# Mutating a nanobody against a bacterial YdhR family protein

The starting design was a 120-residue nanobody modelled against a bacterial YdhR family protein. Nothing was measured: every structure and effect described here came from prediction.

Target: MAQKLVQINFHYAIPKQQLQAGTDEALALIQQAPGLIWKIWIYNDQDKIAGGIYLFENEDTARAYANGPVVASLKNSPVFSDFNVRLFDIMREQSQATHAYLGGSFPH

Starting nanobody: QVQLQESGGGLVQAGGSLRLSCAASGRTSNIYETAWFRQTPGKEREFVAAIFLSDDSTLYADSVKGRLTISRGNAKNTVSLQMNVLKPDDTAVYYCAAKDRENDNNKRYWGQGTQVTVSS

This is the structural model for those sequences.
């Protein structure tokens, strides 16, 4: 099955330092997410938007995460809102040609 | 669309009490959470308290535990914040916020805010 990318964005209504202090529990849970290859953690404190870019092994694991308890817990937090959760296919040749790491053996 | 209106702010002496109210109107049927935030000039908005409307469970910032109580109000679609033993540091604009679940993006709506001033 083809790899799938999940993009999640949301607003945070707290200072950046509180956002960062709250990542420890999420980190442990995300490290255990089935099918996750990597996550890039992102934020923009000017716009108060945080989130992540996640590479999953396939669509099933990507959808399971997007609909799973970690994302549900974020959506229930009183300090987060305005979620945007999107799944993307990957243009593999173009991504690899521009040096994206998609897992597995590195090209020579 | 949801509209929120805060009321009950004002000037109070330190140690005093105020009761803030938040009334929601419009498409309120998908609201699942109501919260209070506050902001002092020159600082970022901070979380104060939240109530989840399915089971009335509540959550409080550490700085306000034991002094502030969030609850459902008497009128439909209202939430109250009882503020006791007020300190000058509680001076801020208090904002009501609500989240709905309609589009699965958990959109937040904000009120206009009500000023609370605590004199020493």

Numbering runs sequentially along each chain, without an antibody scheme.

The nanobody sat mainly over the target's Lys75 to Phe83, where a helix gives way to a loop. Binder residues Glu33, Phe47, Ala50 and Leu59 surrounded the target's Pro78, while CDR3 hydrogen-bonded to the backbone along this stretch. To one side, framework residues Phe37 and Trp110 rested against the target's Ala13, and Glu44 formed a salt bridge with its Lys48.

Each round mutated the reference, meaning the best design up to that point.

## 1. Asn105 to Ser

For Asn105 to Ser in CDR3, the model gave essentially unaltered binding, and the reference stayed. Serine kept the main-chain hydrogen bonds to the target's Asp82 and Phe83, which need no particular side chain. Small gains in packing came alongside losses, including the salt bridge from binder Asp104 to target Lys75.

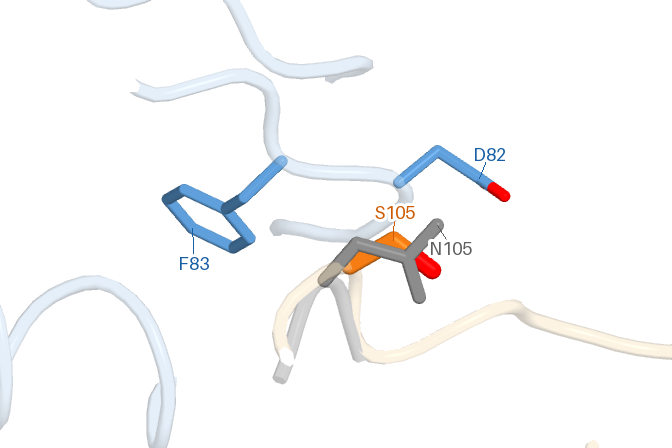
Asn105 to Ser beside Asp82 and Phe83, with the old side chain gray, the new one orange and target residues blue. Throughout, dashed lines are the polar contacts of just the one model drawn; the text follows the consensus of the predictions, so the two can differ.

## 2. Arg108 to Leu

The Arg108 to Leu variant was predicted to bind far more weakly than the reference, and had no reliable pose. This CDR3 arginine had hydrogen-bonded to the target's Pro78 backbone and lain against Ser81. Leucine's side chain cannot donate that bond, a plausible cause.

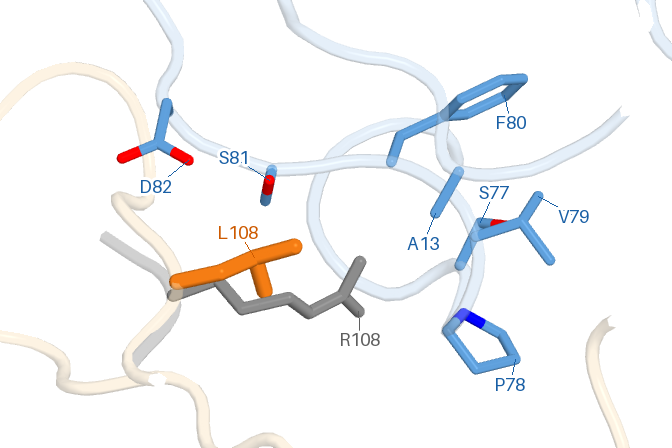
Arg108 to Leu, laid onto the earlier pose, near target Pro78, Ser81 and Asp82.

## 3. Arg108 to Lys

Under Arg108 to Lys, predicted binding was severely impaired, again without a trustworthy placement. Lysine retains the positive charge, so the contact with the target's Pro78 probably depended on arginine's reach and flat guanidinium group.

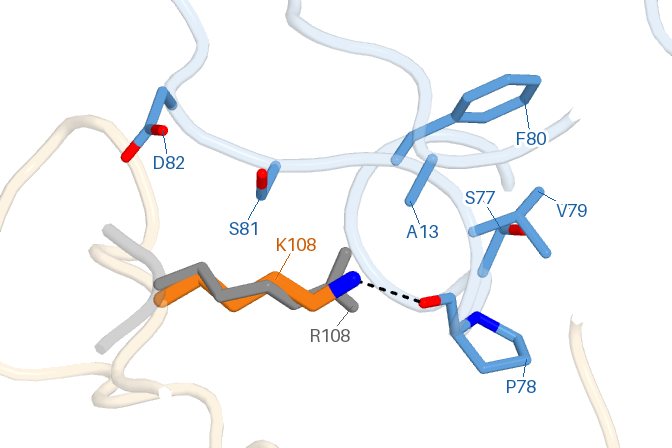
Arg108 to Lys near target Pro78, Ser81 and Asp82.

## 4. Phe52 to Gln and Lys99 to Glu

With Phe52 to Gln and Lys99 to Glu on the binder, predicted binding fell sharply and the pose became uncertain. Phe52, in CDR2, had only grazed the target's Asn76, whereas Lys99, in CDR3, had hydrogen-bonded to the backbone of Lys75, Ser77 and Phe80. Glutamate would suit those carbonyl oxygens poorly, though the mutations were not separated.

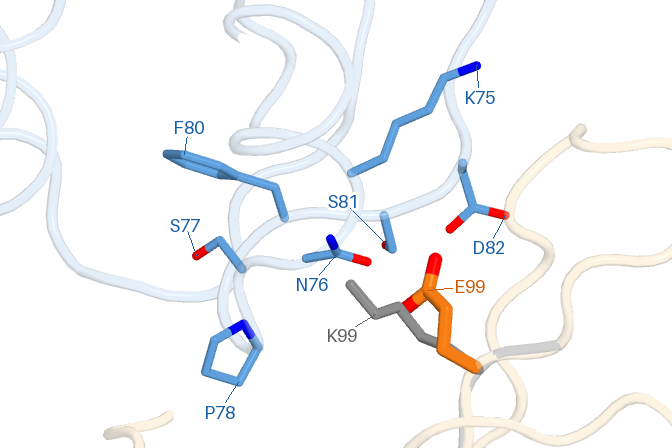
Lys99 to Glu, laid onto the earlier pose, near target Lys75, Ser77 and Phe80.

## 5. Ala50 to Phe

Introduced into the reference, Ala50 to Phe produced a large predicted loss in binding, with no dependable pose. This CDR2 alanine had sat directly against the target's Pro78, probably leaving no room for a ring.

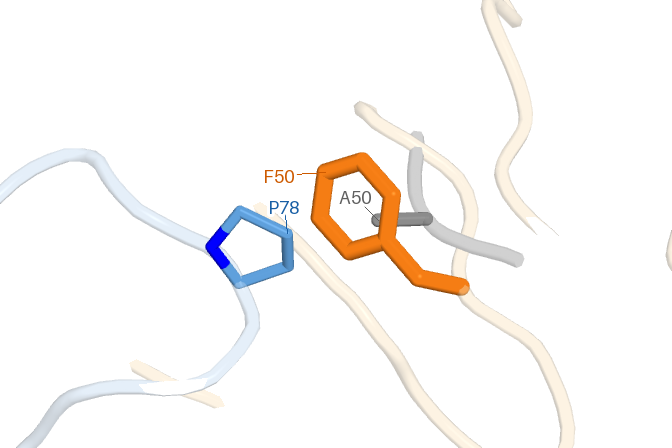
Ala50 to Phe beside target Pro78.

## 6. Arg108 to Phe

For Arg108 to Phe, the model returned greatly impaired binding and could not settle on a placement. Phenylalanine is flat, like guanidinium, but cannot donate to the target's Pro78 carbonyl. Taken with leucine and lysine, this suggested that the site needed arginine's shape and hydrogen bonding together.

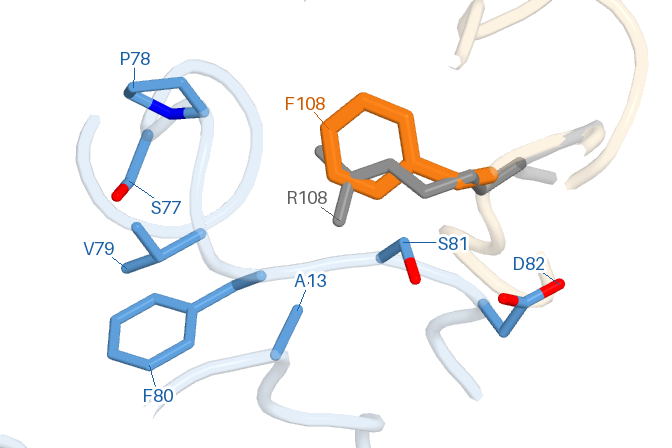
Arg108 to Phe, laid onto the earlier pose, near target Pro78, Ser81 and Asp82.

## 7. Tyr32 to Phe

The Tyr32 to Phe variant was a stronger predicted binder and became the reference. Removing the hydroxyl cost this CDR1 residue its hydrogen bond to the target's Lys75 backbone, leaving the ring just brushing Lys75 and Asn76. Binder Asn106 now bonded to that backbone instead, giving up some packing, and Phe37 reached the target's Val79. The gain may have come from this resettling.

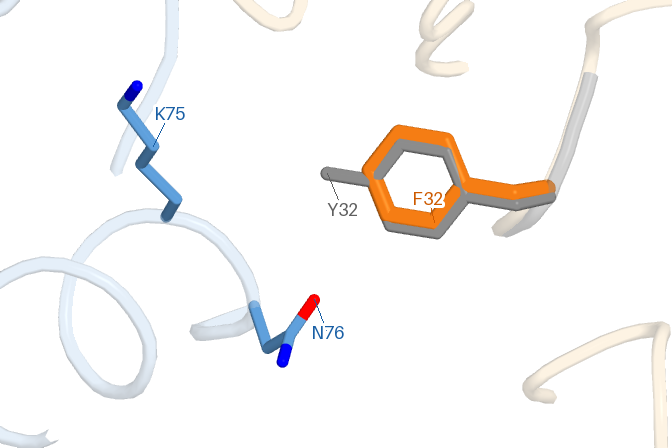
Tyr32 to Phe beside target Lys75 and Asn76.

## 8. Ala50 to Lys and Asn106 to Asp

Under Ala50 to Lys with Asn106 to Asp, predicted binding was badly impaired, and no credible pose emerged. Lysine put a long, charged chain where a methyl group had met the target's Pro78. Aspartate removed the CDR3 amide that had bonded to the Lys75 backbone. This round alone could not apportion the loss.

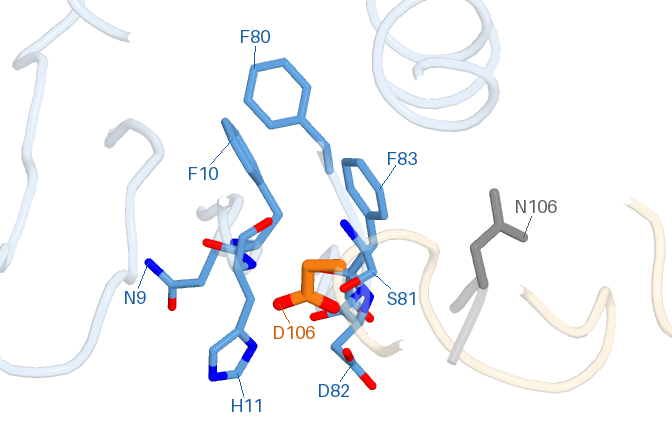
Asn106 to Asp, laid onto the earlier pose, near target Ser81, Asp82 and Phe83.

## 9. Asn105 to Ile

With Asn105 to Ile on the binder, predicted binding dropped far below the reference. The nanobody adopted a different pose, in which isoleucine lay against the target's Val79 and Phe80, and the backbone pairing with Asp82 and Phe83 was gone. The bulky hydrophobic side chain may have favored this other patch.

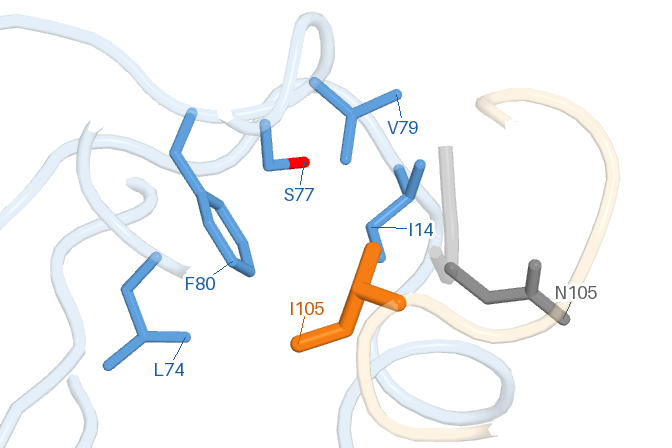
Asn105 to Ile, with the old binder laid onto the new pose, near target Val79 and Phe80.

## 10. Asn106 to Asp

Introduced alone into the reference, Asn106 to Asp produced no appreciable change in predicted binding and was not kept. Aspartate lost the bond to the target's Lys75 but retained the backbone pairing with Asp82 and touched Phe83. That tolerance pointed to Ala50 to Lys as the likely trouble in round 8.

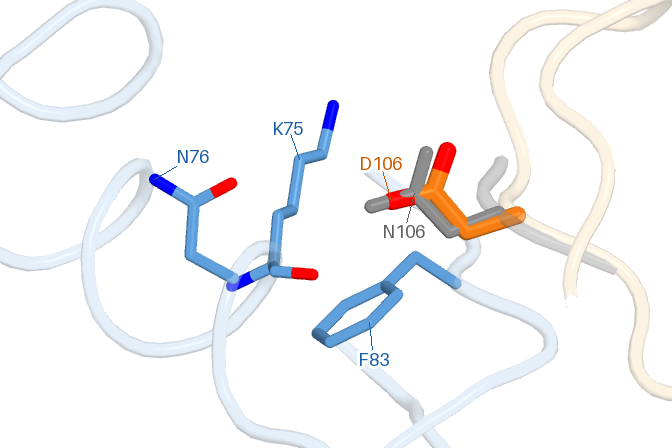
Asn106 to Asp near target Lys75, Asn76 and Phe83.

## 11. Lys99 to Asp and Lys107 to Asp

For Lys99 to Asp with Lys107 to Asp, the model gave much weaker binding and no convincing pose. Lys107, also in CDR3, had scarcely met the target's Asp82, although an acid there might repel it. Losing Lys99's backbone hydrogen bonds seemed the likelier cause, but neither mutation was isolated.

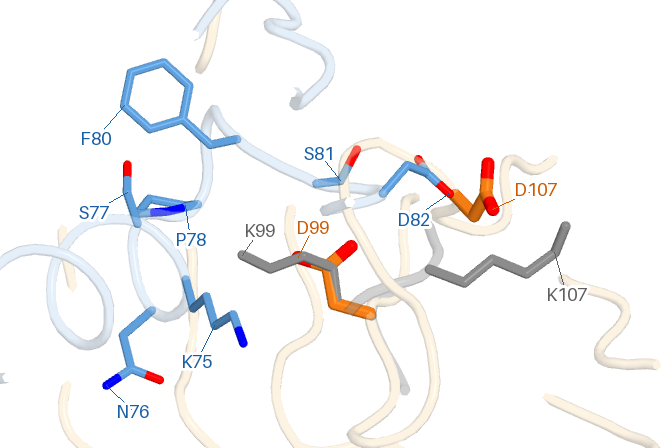
Lys99 to Asp and Lys107 to Asp, laid onto the earlier pose, near target Lys75, Ser77, Phe80 and Asp82.

## 12. Phe52 to Tyr

The Phe52 to Tyr variant was predicted to bind more strongly and became the reference. Phenylalanine had made no persistent contact, whereas tyrosine hydrogen-bonded to the target's Asn76 backbone. The hydroxyl apparently reached an available partner without disturbing the rest of the interface.

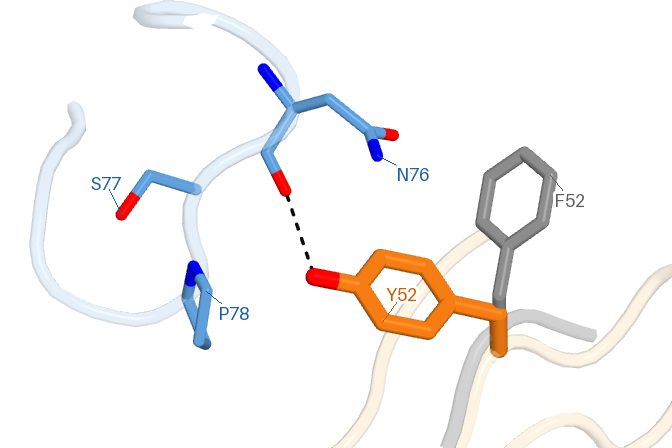
Phe52 to Tyr near target Asn76, Ser77 and Pro78.

## 13. Lys99 to Leu

Under Lys99 to Leu, predicted binding was heavily impaired. Leucine still touched the target's Ser81, but the bonds to Lys75, Ser77 and Phe80 vanished, and a new one from binder Arg108 to the Phe80 backbone did not compensate. This single mutation implicated the loss of lysine's charged, hydrogen-bonding tip.

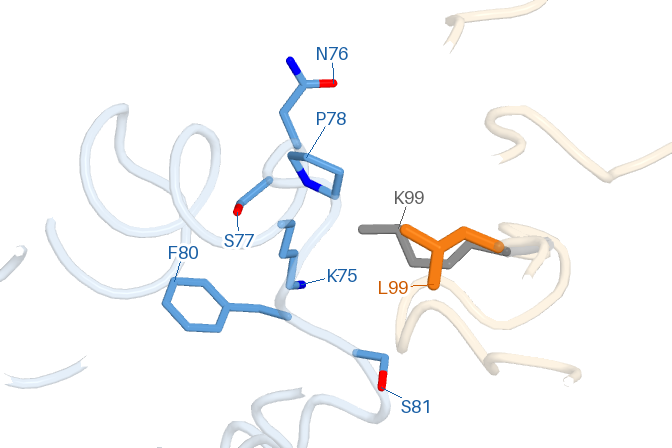
Lys99 to Leu near target Lys75, Ser77, Phe80 and Ser81.

## 14. Glu33 to Ile and Asn105 to Ser

With Glu33 to Ile and Asn105 to Ser on the binder, predicted binding rose, and both were carried forward. Isoleucine kept the CDR1 contact with the target's Pro78, offering a nonpolar partner for its ring. Serine preserved the backbone pairing, while binder Arg108 gained packing with Val79 and a hydrogen bond to Ser81. Serine's neutrality in round 1 hinted that isoleucine mattered more, but that was a different background, and isoleucine was never tested alone.

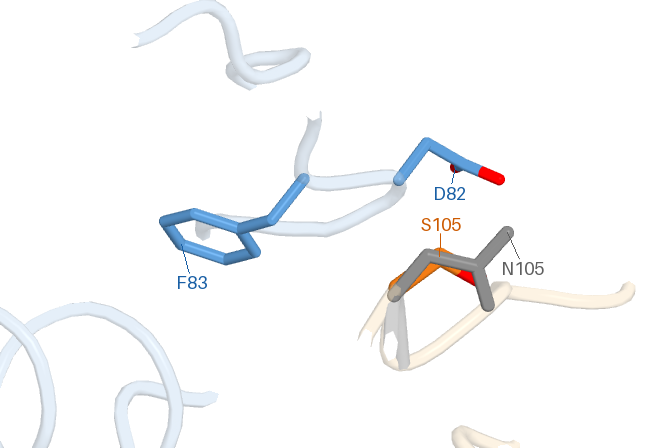
Asn105 to Ser beside target Asp82 and Phe83.

## 15. Asp104 to Pro and Ser105 to Val

Introduced into the reference, Asp104 to Pro and Ser105 to Val produced a loss in predicted binding. Valine kept serine's contacts with the target's Asp82 and Phe83, but position 104 lost its backbone hydrogen bond to Lys75. Proline may have constrained CDR3 awkwardly, though valine could also have contributed.

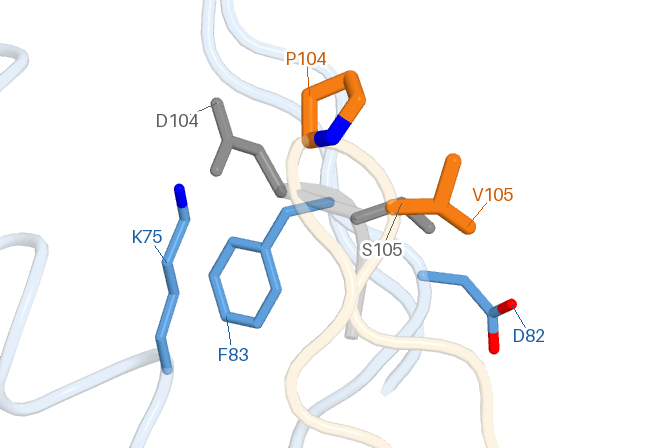
Asp104 to Pro and Ser105 to Val near target Lys75, Asp82 and Phe83.

## 16. Tyr52 to Arg and Lys99 to Arg

For Tyr52 to Arg with Lys99 to Arg, the model gave far weaker binding. Both arginines reproduced their predecessors' hydrogen bonds to the target backbone, and only Tyr52's packing against Asn76 disappeared. The contacts did not explain so large a drop, or show which mutation caused it.

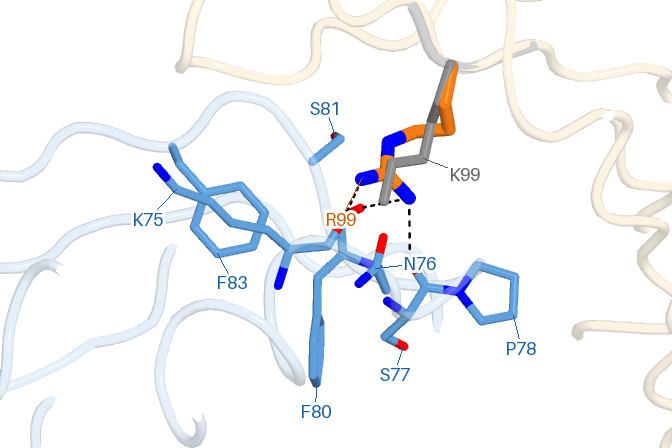
Lys99 to Arg near target Lys75, Ser77, Phe80 and Ser81.

## The final design

The best design came from round 14 and carried Tyr32 to Phe, Glu33 to Ile, Phe52 to Tyr and Asn105 to Ser. It was predicted to bind far better than the start, with a confidently modelled interface.

Final nanobody: QVQLQESGGGLVQAGGSLRLSCAASGRTSNIFITAWFRQTPGKEREFVAAIYLSDDSTLYADSVKGRLTISRGNAKNTVSLQMNVLKPDDTAVYYCAAKDRENDSNKRYWGQGTQVTVSS

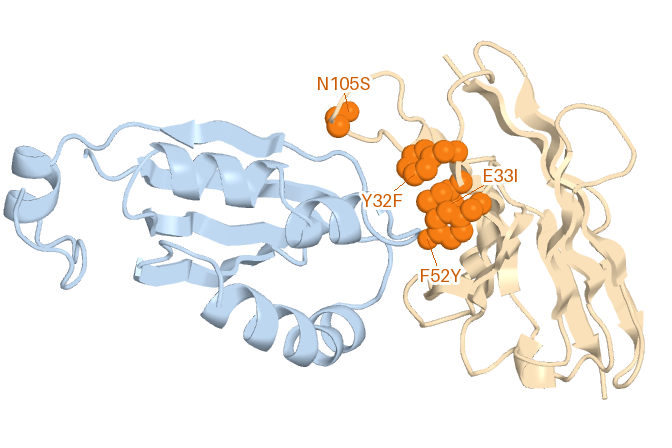
The final complex, with the target pale blue, the binder pale orange and the side chains that differ from the start as orange spheres.

## What this target wants

The predictions favor a binder that satisfies the exposed backbone from the target's Lys75 to Phe83. Binder Lys99 and Arg108 appear central, and no variant replacing either held up. Tyrosine at 52 adds a bond to the target's Asn76, while phenylalanine is preferred to tyrosine at 32.

Around the target's Pro78, they favor a snug nonpolar surround of binder Ile33, Phe47, Leu59 and a small Ala50. Binder positions 104 to 106 work largely through their main chain, tolerating Ser or Asn at 105 and Asn or Asp at 106. The framework contacts from Phe37, Glu44, Phe47 and Trp110 persisted but were never varied.

The predictions argue against bulk at 50, acidic or nonpolar side chains at 99, nonpolar ones or even lysine at 108, and isoleucine at 105. They also disfavor Pro104 paired with Val105, and arginines at 52 and 99 together.